Fitting a minibinder to a hydrophobic surface with a charged rim

The chemical problem at this site was to cover a long stretch of oily, mostly helical surface while accommodating the charged and polar groups around it. The target was an HD-GYP domain-containing protein from Actinomycetota, and the starting binder was a two-helix minibinder of 67 residues.

Target sequence: MEATGRELGISGAELEALRCGALFHDIGKIGVPDRILNKPGPLDEGEWRVMKRHPEIGAQILAPLAFMAPSVPIVRHEHEHWDGSGYPDGLAGEEIPLGARVILVCDAYHAMTSDRPYRAALDRWEALRRLRVGAGRQFDPGVVDAFLEIFSVREHPSSVPGPVVA

Starting binder sequence: MIKKIIKLKKALFELEGYLPILEKIQNEFLKDIEDEEELEKIKKRFIEFYKKFKKEMEEELKKELNQ

Predicted complex (target, then binder):
């Protein structure tokens, strides 16, 4: 995630805010009841309303700490979608803090490439393909491009980057 | 390095006064919870967050002082 931020020109204090925001992006889940937080299956509509409050809770937890101030908007908006279909505020496009847009892509990749109670981990190329499909909807296309560039250099430093989905 | 150490020390000072504030925040989110067992689990998670956060900041400070 730091490498993705650097590819997008994030440095100094902004990079520190990204790092701290990523570290604490899920902290609001400490206020979610165990029956919802630990449910082994899909959440129903009422349970989702409770779960969707965790970014707001996280922002409120961190807001009193002056040293966390730059990360608070990142924590609040990490679940906003580029097309405005996210939560809690329904922000779209560049209204979403850049750090939140970066974390969303990185967390989606990590989730897709990790074993989950409801599915096995995807291979890395399928995960990257799904990020590309989501660009312009869930994900900021520029952030996806930066992530793919960094990933290609790390995995195959001597090879041509993977094909761009057209 | 010295700027980062100063920032970490200021953050640790803020954390010394943070626990009562965190308890107020937790109480606002807990006021609608009627199950005493669930309430105690959530309160425990808030305390654990504070302890972990402080410990990680202290460890980061020690790391910077050793450089």
């Amino acid at each position: 995630m730091e490498a993705t931020g650097r590819e997008l020109g994030i440095s100094g204090a902004e990079l520190e805010a990204l790092r701290c925001g990523a570290l604490f992006h899920d902290i609001g889940k400490i206020g979610v009841p165990d029956r919802i937080l630990n449910k082994p299956g899909p959440l129903d509509e009422g349970e989702w309303r409770v779960m969707k409050r965790h970014p707001e809770i996280g922002a409120q937890i961190l807001a009193p700490l002056a040293f966390m101030a730059p990360s608070v908007p990142i924590v609040r908006h990490e679940h906003e979608h580029w097309d405005g279909s996210g939560y809690p505020d329904g922000l779209a496009g560049e209204e979403i803090p850049l750090g939140a847009r970066v974390i969303l892509v990185c967390d989606a990749y990590h989730a897709m490439t990790s074993d989950r109670p409801y599915r096995a981990a995807l291979d890395r190329w399928e995960a990257l393909r799904r990020l590309r499909v989501g660009a312009g909807r869930q994900f900021d296309p520029g952030v996806v491009d930066a992530f793919l560039e960094i990933f290609s250099v790390r995995e195959h430093p001597s090879s041509v980057p993977g094909p761009v989905v057209a | 390095m010295i700027k980062k150490i100063i920032k970490l020390k200021k953050a640790l000072f803020e954390l010394e006064g943070y626990l009562p504030i965190l308890e107020k925040i937790q109480n606002e989110f807990l006021k609608d919870i009627e199950d005493e067992e669930e309430l105690e689990k959530i309160k425990k998670r808030f305390i654990e967050f504070y302890k972990k956060f402080k410990k990680e900041m202290e460890e980061e400070l020690k790391k910077e002082l050793n450089q």

Every complex described here was modeled, and every binding outcome was a prediction drawn from those models rather than a measurement. Each candidate was made by mutating the working design, meaning the best binder up to that point.

1. The first candidate changed lysine 41 to isoleucine and isoleucine 42 to methionine, both on the binder's second helix. Lys41 had only grazed target Asp34, and Ile42 had rested on target Gly31. The binder with these mutations was predicted to be a far stronger hit than the start, and it became the working design. Ile41 now lay against Asp34, while Met42 reached across target Gly31, Val32 and Pro33. The longer, flexible methionine plausibly followed this surface better, although either mutation could have supplied the gain.

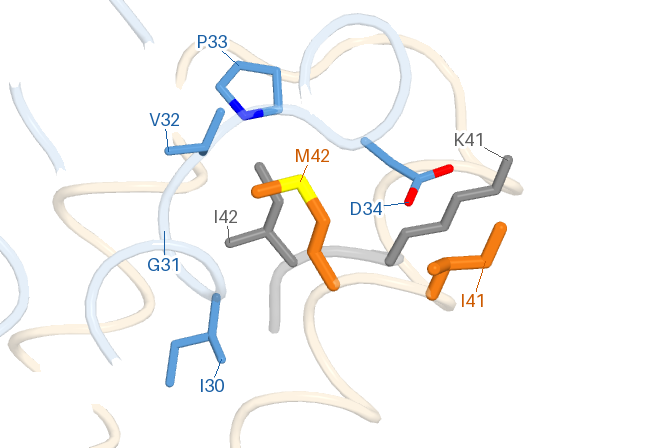
Isoleucine 42 to methionine and lysine 41 to isoleucine, with old side chains gray, new ones orange and target Ile30 through Asp34 blue. Dashes in these pictures mark polar contacts in a single prediction; some don't hold up in repeat predictions, and the text doesn't count them.

2. Next came glutamate 14 to arginine, on the first helix, and isoleucine 41 to arginine. Glu14 had touched target Leu65, Ala66 and Phe67 and hydrogen-bonded to the Ala66 backbone, while Ile41 had met target Asp34. According to the prediction, the pair made the binder much worse at holding the target. No reliable pose emerged, so contacts could not explain the loss.

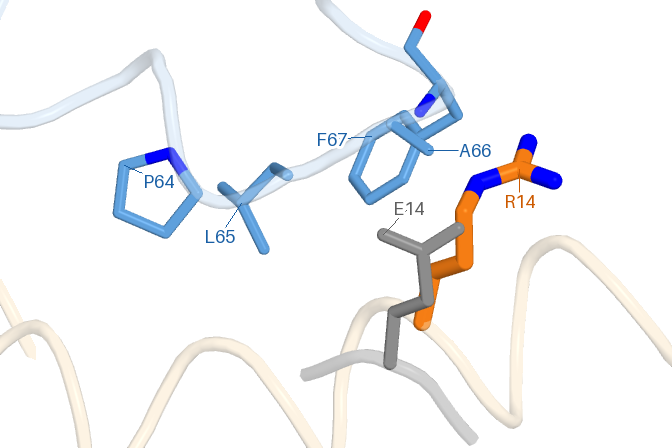
Glutamate 14 to arginine, overlaid on the earlier design's pose, beside target Pro64 through Phe67.

3. This candidate combined glutamate 14 to phenylalanine with isoleucine 25 to asparagine. On the first helix, Glu14 had lain along target Leu65 through Phe67, and Ile25 against target Ile61. If tested, it was expected to come out far behind the working design. Its placement was uncertain. A polar asparagine may have been poor cover for Ile61, but the two effects could not be separated.

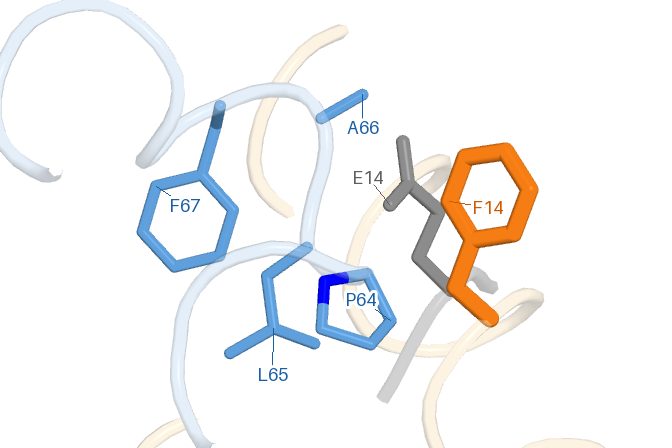
Glutamate 14 to phenylalanine, with target Pro64 through Phe67.

4. Phenylalanine 29 to tyrosine, on the first helix, came with glutamate 56 to phenylalanine, on the second. Phe29 had contacted target Ile57, while Glu56 had scarcely reached target Leu23. The predicted interaction benefited greatly, and this became the working design, with Ile41 and Met42 retained. Tyr29 touched target Gly31, Ile57 and Gln60 and hydrogen-bonded to that glutamine. Phe56 covered target Cys20, Leu23 and Phe24, and binder Lys4 gained a salt bridge to target Glu16. A ring probably suited the oily patch better than a carboxylate, which is costly to remove from water, though neither mutation was tried alone.

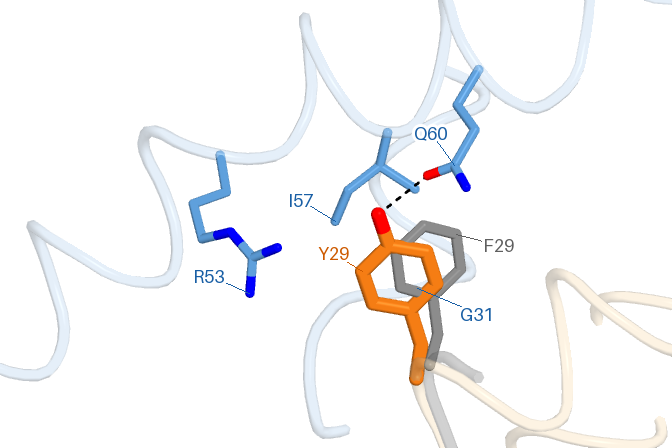
Phenylalanine 29 to tyrosine, among target Gly31, Arg53, Ile57 and Gln60.

5. The mutations here were tyrosine 18 to phenylalanine and glutamate 60 to tyrosine. Tyr18, on the first helix, had hydrogen-bonded to the backbone of target Ile61 and leaned on Pro64 and Leu65. Glu60, on the second, had formed a salt bridge with target Arg19. This binder was predicted to be a far weaker hit than the working design. Phe18 kept only Leu65, and Tyr60 found no lasting partner, so the lost polar links were a likely cause.

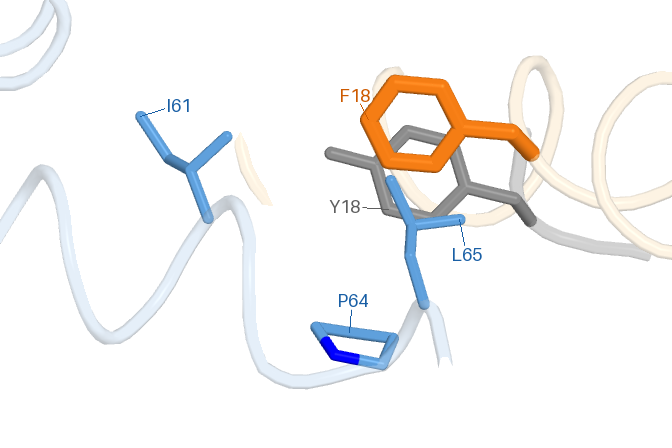
Tyrosine 18 to phenylalanine, near target Ile61, Pro64 and Leu65.

6. Tyrosine 29 to aspartate was paired with glutamate 38 to leucine. Tyr29 had met target Gly31, Ile57 and Gln60. Glu38, early in the second helix, had hydrogen-bonded to the backbone of target Asp34 and Arg35 and paired with the arginine's charge. The prediction left this binder much worse at holding the target, and gave it no dependable pose. Leucine could make none of those polar bonds, and aspartate may have been unwelcome beside Ile57.

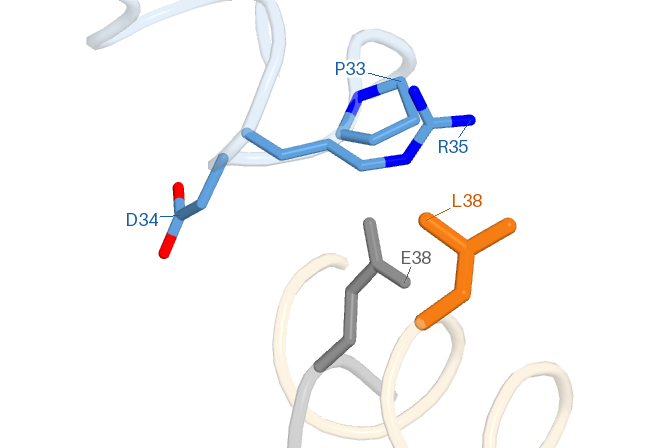
Glutamate 38 to leucine, beside target Pro33, Asp34 and Arg35.

7. This candidate returned isoleucine 41 to lysine and changed phenylalanine 49 to glycine. Ile41 had rested on target Asp34, while Phe49, midway along the second helix, had nestled among target Phe24, Ile27, Ile30, Ile61 and Leu62. In a test, it would be expected to finish far behind the working design. Lys41 only brushed Asp34, and Gly49 made no steady contact. Removing the ring probably left a hydrophobic hollow unfilled, and glycine may also have loosened the helix.

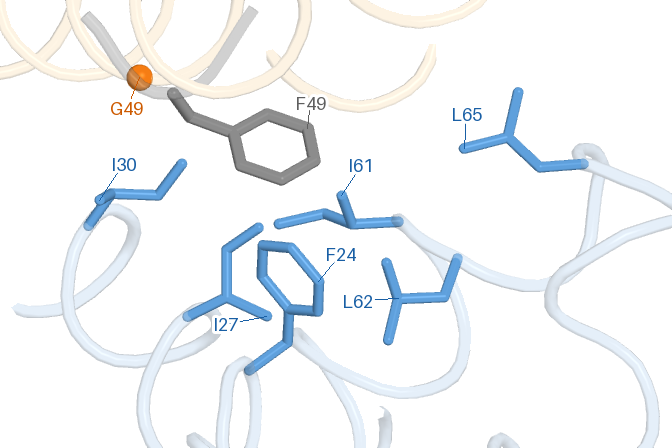
Phenylalanine 49 to glycine, among target Phe24, Ile27, Ile30, Ile61 and Leu62.

8. Glutamate 28 to isoleucine accompanied methionine 42 to arginine. Glu28, on the first helix, had hydrogen-bonded to target Gln60, and Met42 had covered target Gly31 and Pro33. The computed interaction suffered badly, and the binder could not be placed with confidence. A charge forced against that uncharged surface was one possible reason.

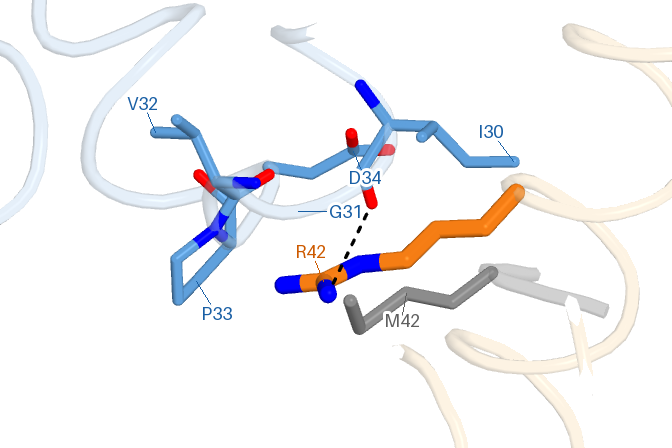
Methionine 42 to arginine, with target Ile30 through Asp34.

9. Lysine 7 to leucine was tried with glutamate 60 to tyrosine. Lys7, early in the first helix, had lain against target Phe67, and Glu60 had paired with target Arg19. The resulting binder was modeled as a much weaker hit than the working design. Leu7 lost touch with the target, Tyr60 settled against target Glu16, and binder Lys4 lost its bridge to that glutamate. Both candidates carrying Tyr60 thus gave up the same salt bridges, which suggested that these charge pairs mattered.

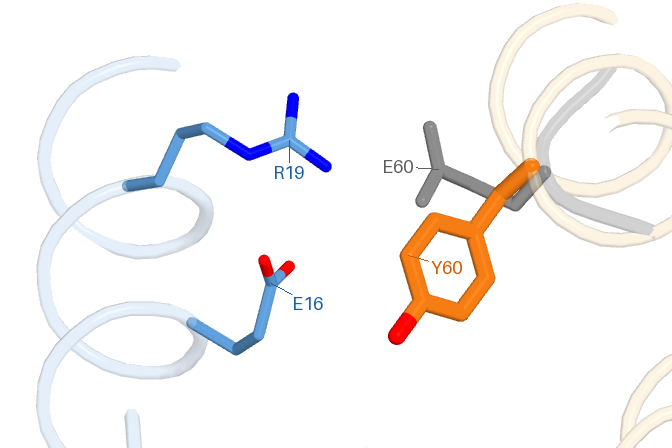
Glutamate 60 to tyrosine, near target Glu16 and Arg19.

10. Two neighbors changed together, glutamate 28 to asparagine and tyrosine 29 to leucine. Both had hydrogen-bonded to target Gln60, and Tyr29 had also touched target Gly31 and Ile57. According to the prediction, the binder was about as good at holding the target as before, and the working design was kept. Asn28 had no steady partner, Leu29 retained Ile57, and binder Phe46 picked up target Ile61. The bonds to Gln60 therefore seemed dispensable, at least with Ile57 still covered.

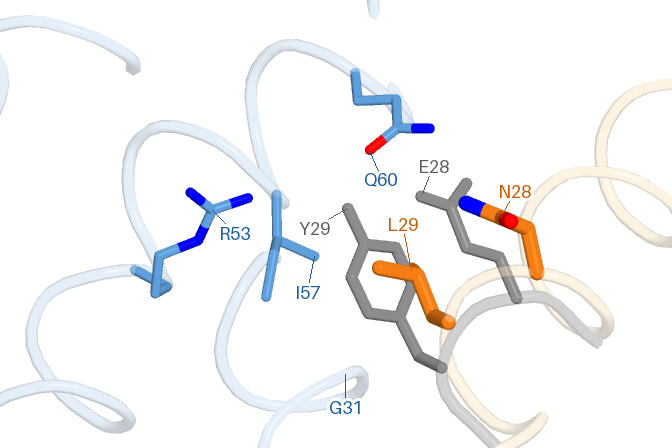
Tyrosine 29 to leucine and glutamate 28 to asparagine, with target Gly31, Arg53, Ile57 and Gln60.

11. Tyrosine 18 to phenylalanine appeared again, now with phenylalanine 49 to alanine. Tyr18 had bonded to the backbone of target Ile61, and Phe49 had occupied the target's central hydrophobic cluster. If tested, this candidate was expected to trail the working design by a wide margin. Phe18 hardly reached Ile61, and Ala49 met only target Ile30. The missing hydroxyl and the missing ring could both have contributed.

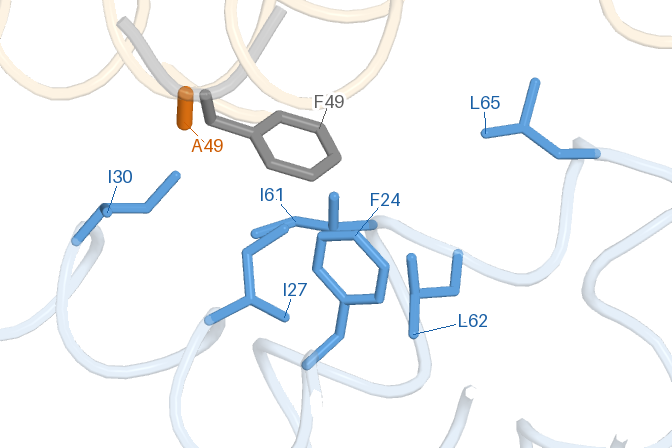
Phenylalanine 49 to alanine, among target Phe24, Ile27, Ile30, Ile61 and Leu62.

12. Lysine 4 to arginine came with phenylalanine 49 to tyrosine. Lys4 had bridged to target Glu16, close to the like charge of target Arg19, and Phe49 had filled the central cluster. The predicted interaction suffered heavily. Arg4 reproduced the lysine's contacts, but Tyr49 kept only target Ile27 and Ile30, losing Phe24, Ile61 and Leu62. That suggested, without proving it, that a hydroxyl fitted poorly in such oily surroundings.

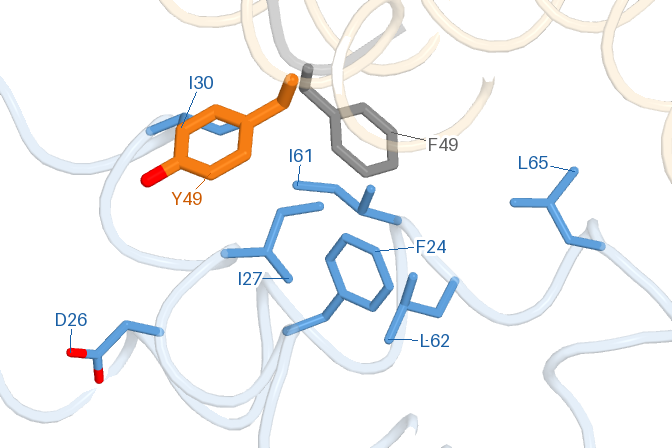
Phenylalanine 49 to tyrosine, with target Phe24, Asp26, Ile27, Ile30, Ile61 and Leu62.

13. This candidate changed glutamate 38 to asparagine and arginine 45 to histidine, both on the second helix. Glu38 had made a salt bridge with target Arg35, and Arg45 another with target Asp34 while touching Ile30. The binder was predicted to be a far weaker hit than the working design. Its Asn38 merely skimmed target Pro33, while His45 kept Ile30 and hydrogen-bonded to Asp34. Shorter, largely neutral side chains apparently could not replace the charge pairs, even though binder Asp35 now bridged to target Arg35.

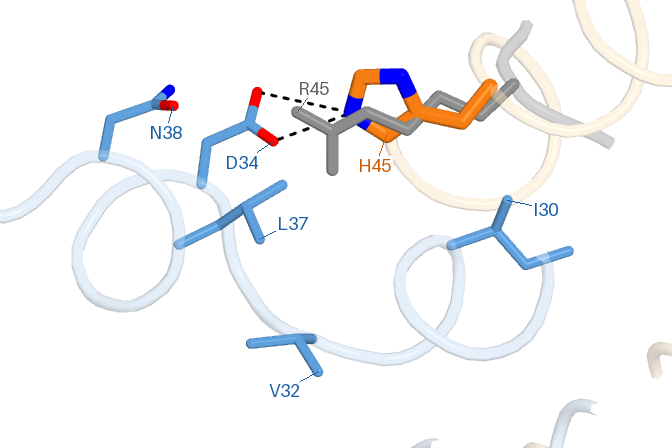
Arginine 45 to histidine, beside target Ile30, Val32, Asp34, Leu37 and Asn38.

14. Glutamate 28 to arginine was combined with phenylalanine 56 to tyrosine. Glu28 had bonded to target Gln60, and Phe56 had covered target Cys20, Leu23 and Phe24. By the prediction, these mutations made the binder much worse at holding the target. Arg28 preserved the hydrogen bond, but Tyr56 touched only Leu23. An added hydroxyl may again have disturbed hydrophobic packing, although the charge reversal could also have hurt.

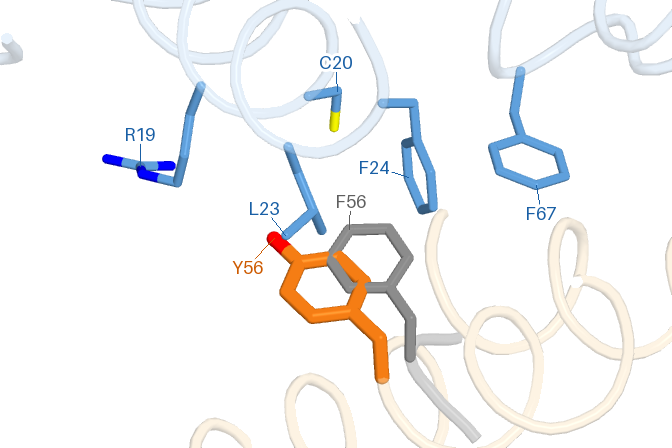
Phenylalanine 56 to tyrosine, near target Arg19, Cys20, Leu23, Phe24 and Phe67.

15. Next were methionine 42 to valine and glutamate 60 to aspartate. Met42 had lain over target Gly31 and Pro33, and Glu60 had reached target Arg19. Put to a test, this candidate would be expected to fall far behind the working design. It had no trustworthy pose, so the shorter reach of both side chains remained only a possible explanation.

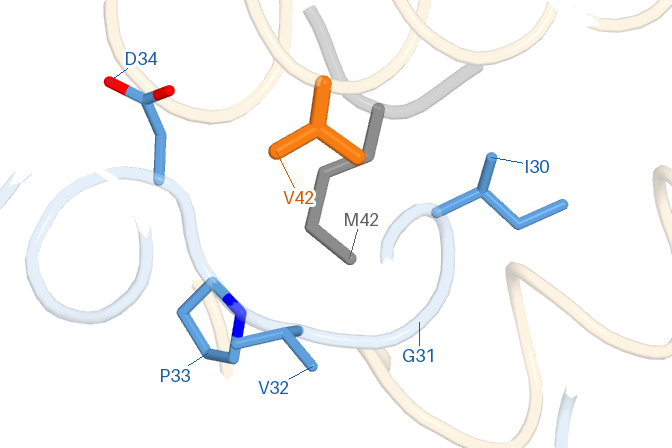
Methionine 42 to valine, with target Ile30 through Asp34.

16. This candidate returned methionine 42 to isoleucine and changed phenylalanine 56 to serine. Met42 had touched target Gly31 and Pro33, and Phe56 the patch around target Leu23. The modeled interaction suffered greatly. Ile42 kept the methionine's partners, whereas Ser56 made no lasting contact and binder Lys4 lost its salt bridge. Uncovering the patch seemed the likelier cause, though it was not isolated.

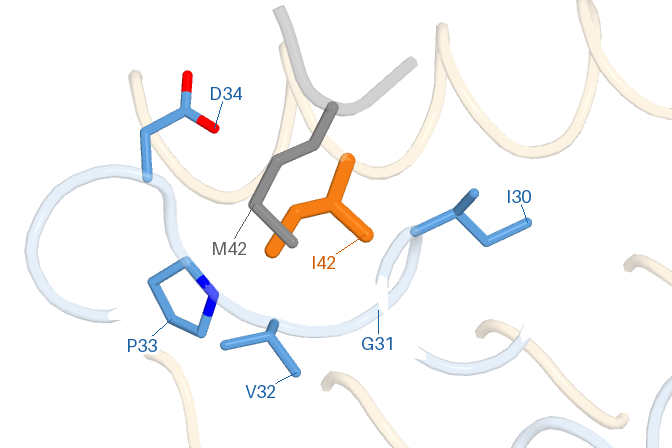
Methionine 42 to isoleucine, beside target Ile30 through Asp34.

17. Glutamate 28 to tyrosine was joined by phenylalanine 49 to isoleucine. Glu28 had bonded to target Gln60, and Phe49 had spanned the central cluster. The binder carrying both was predicted to be a much weaker hit than the working design. Tyr28 found no steady partner, and Ile49 reached only target Ile27 and Ile30. Hydrophobicity alone seemed insufficient here without the ring's size and shape, though Tyr28 may have shared the blame.

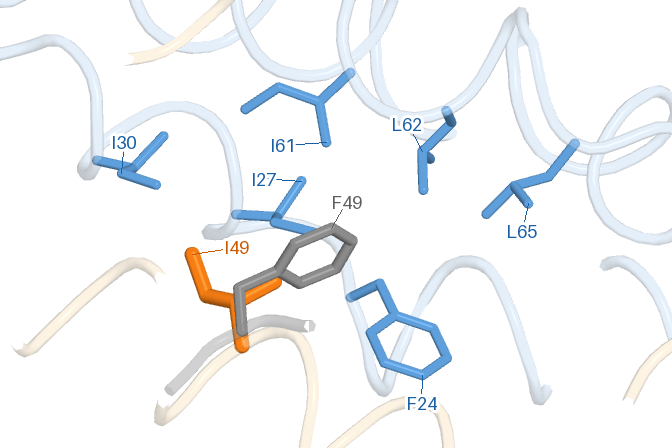
Phenylalanine 49 to isoleucine, among target Phe24, Ile27, Ile30, Ile61 and Leu62.

The best design overall was the fourth candidate, which carried lysine 41 to isoleucine, isoleucine 42 to methionine, phenylalanine 29 to tyrosine and glutamate 56 to phenylalanine. It was predicted to bind far better than the start, and its interface was modeled with confidence.

Final binder sequence: MIKKIIKLKKALFELEGYLPILEKIQNEYLKDIEDEEELEIMKKRFIEFYKKFKKFMEEELKKELNQ

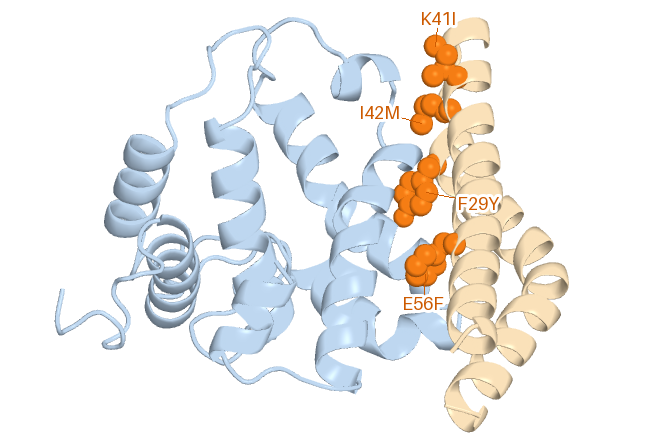
The final complex, with the target pale blue, the binder pale orange and side chains that differ from the start as orange spheres.

What the predictions favored, then, was a row of phenylalanines on the binder's second helix. Phe49 sat in the central cluster, Phe56 covered target Cys20, Leu23 and Phe24, and Phe53, which was never varied, met target Phe24, Leu65 and Met68. They also favored Ile41 and Met42 together over target Gly31 through Asp34, and a side chain at binder position 29 able to cover target Ile57, where either tyrosine or leucine served.

Around that core, the favored polar links ran from binder Tyr18 to the backbone of target Ile61, and from binder Glu38, Arg45, Glu60 and Lys4 to target Arg35, Asp34, Arg19 and Glu16, respectively. Hydrogen bonds to target Gln60 appeared optional. Because mutations came in pairs, each preference was an inference. With that caution, the predictions argued against smaller or hydroxyl-bearing side chains at binder positions 49 and 56, aspartate at 29, arginine or valine at 42, and giving up either the Tyr18 hydroxyl or the salt bridges at the rim.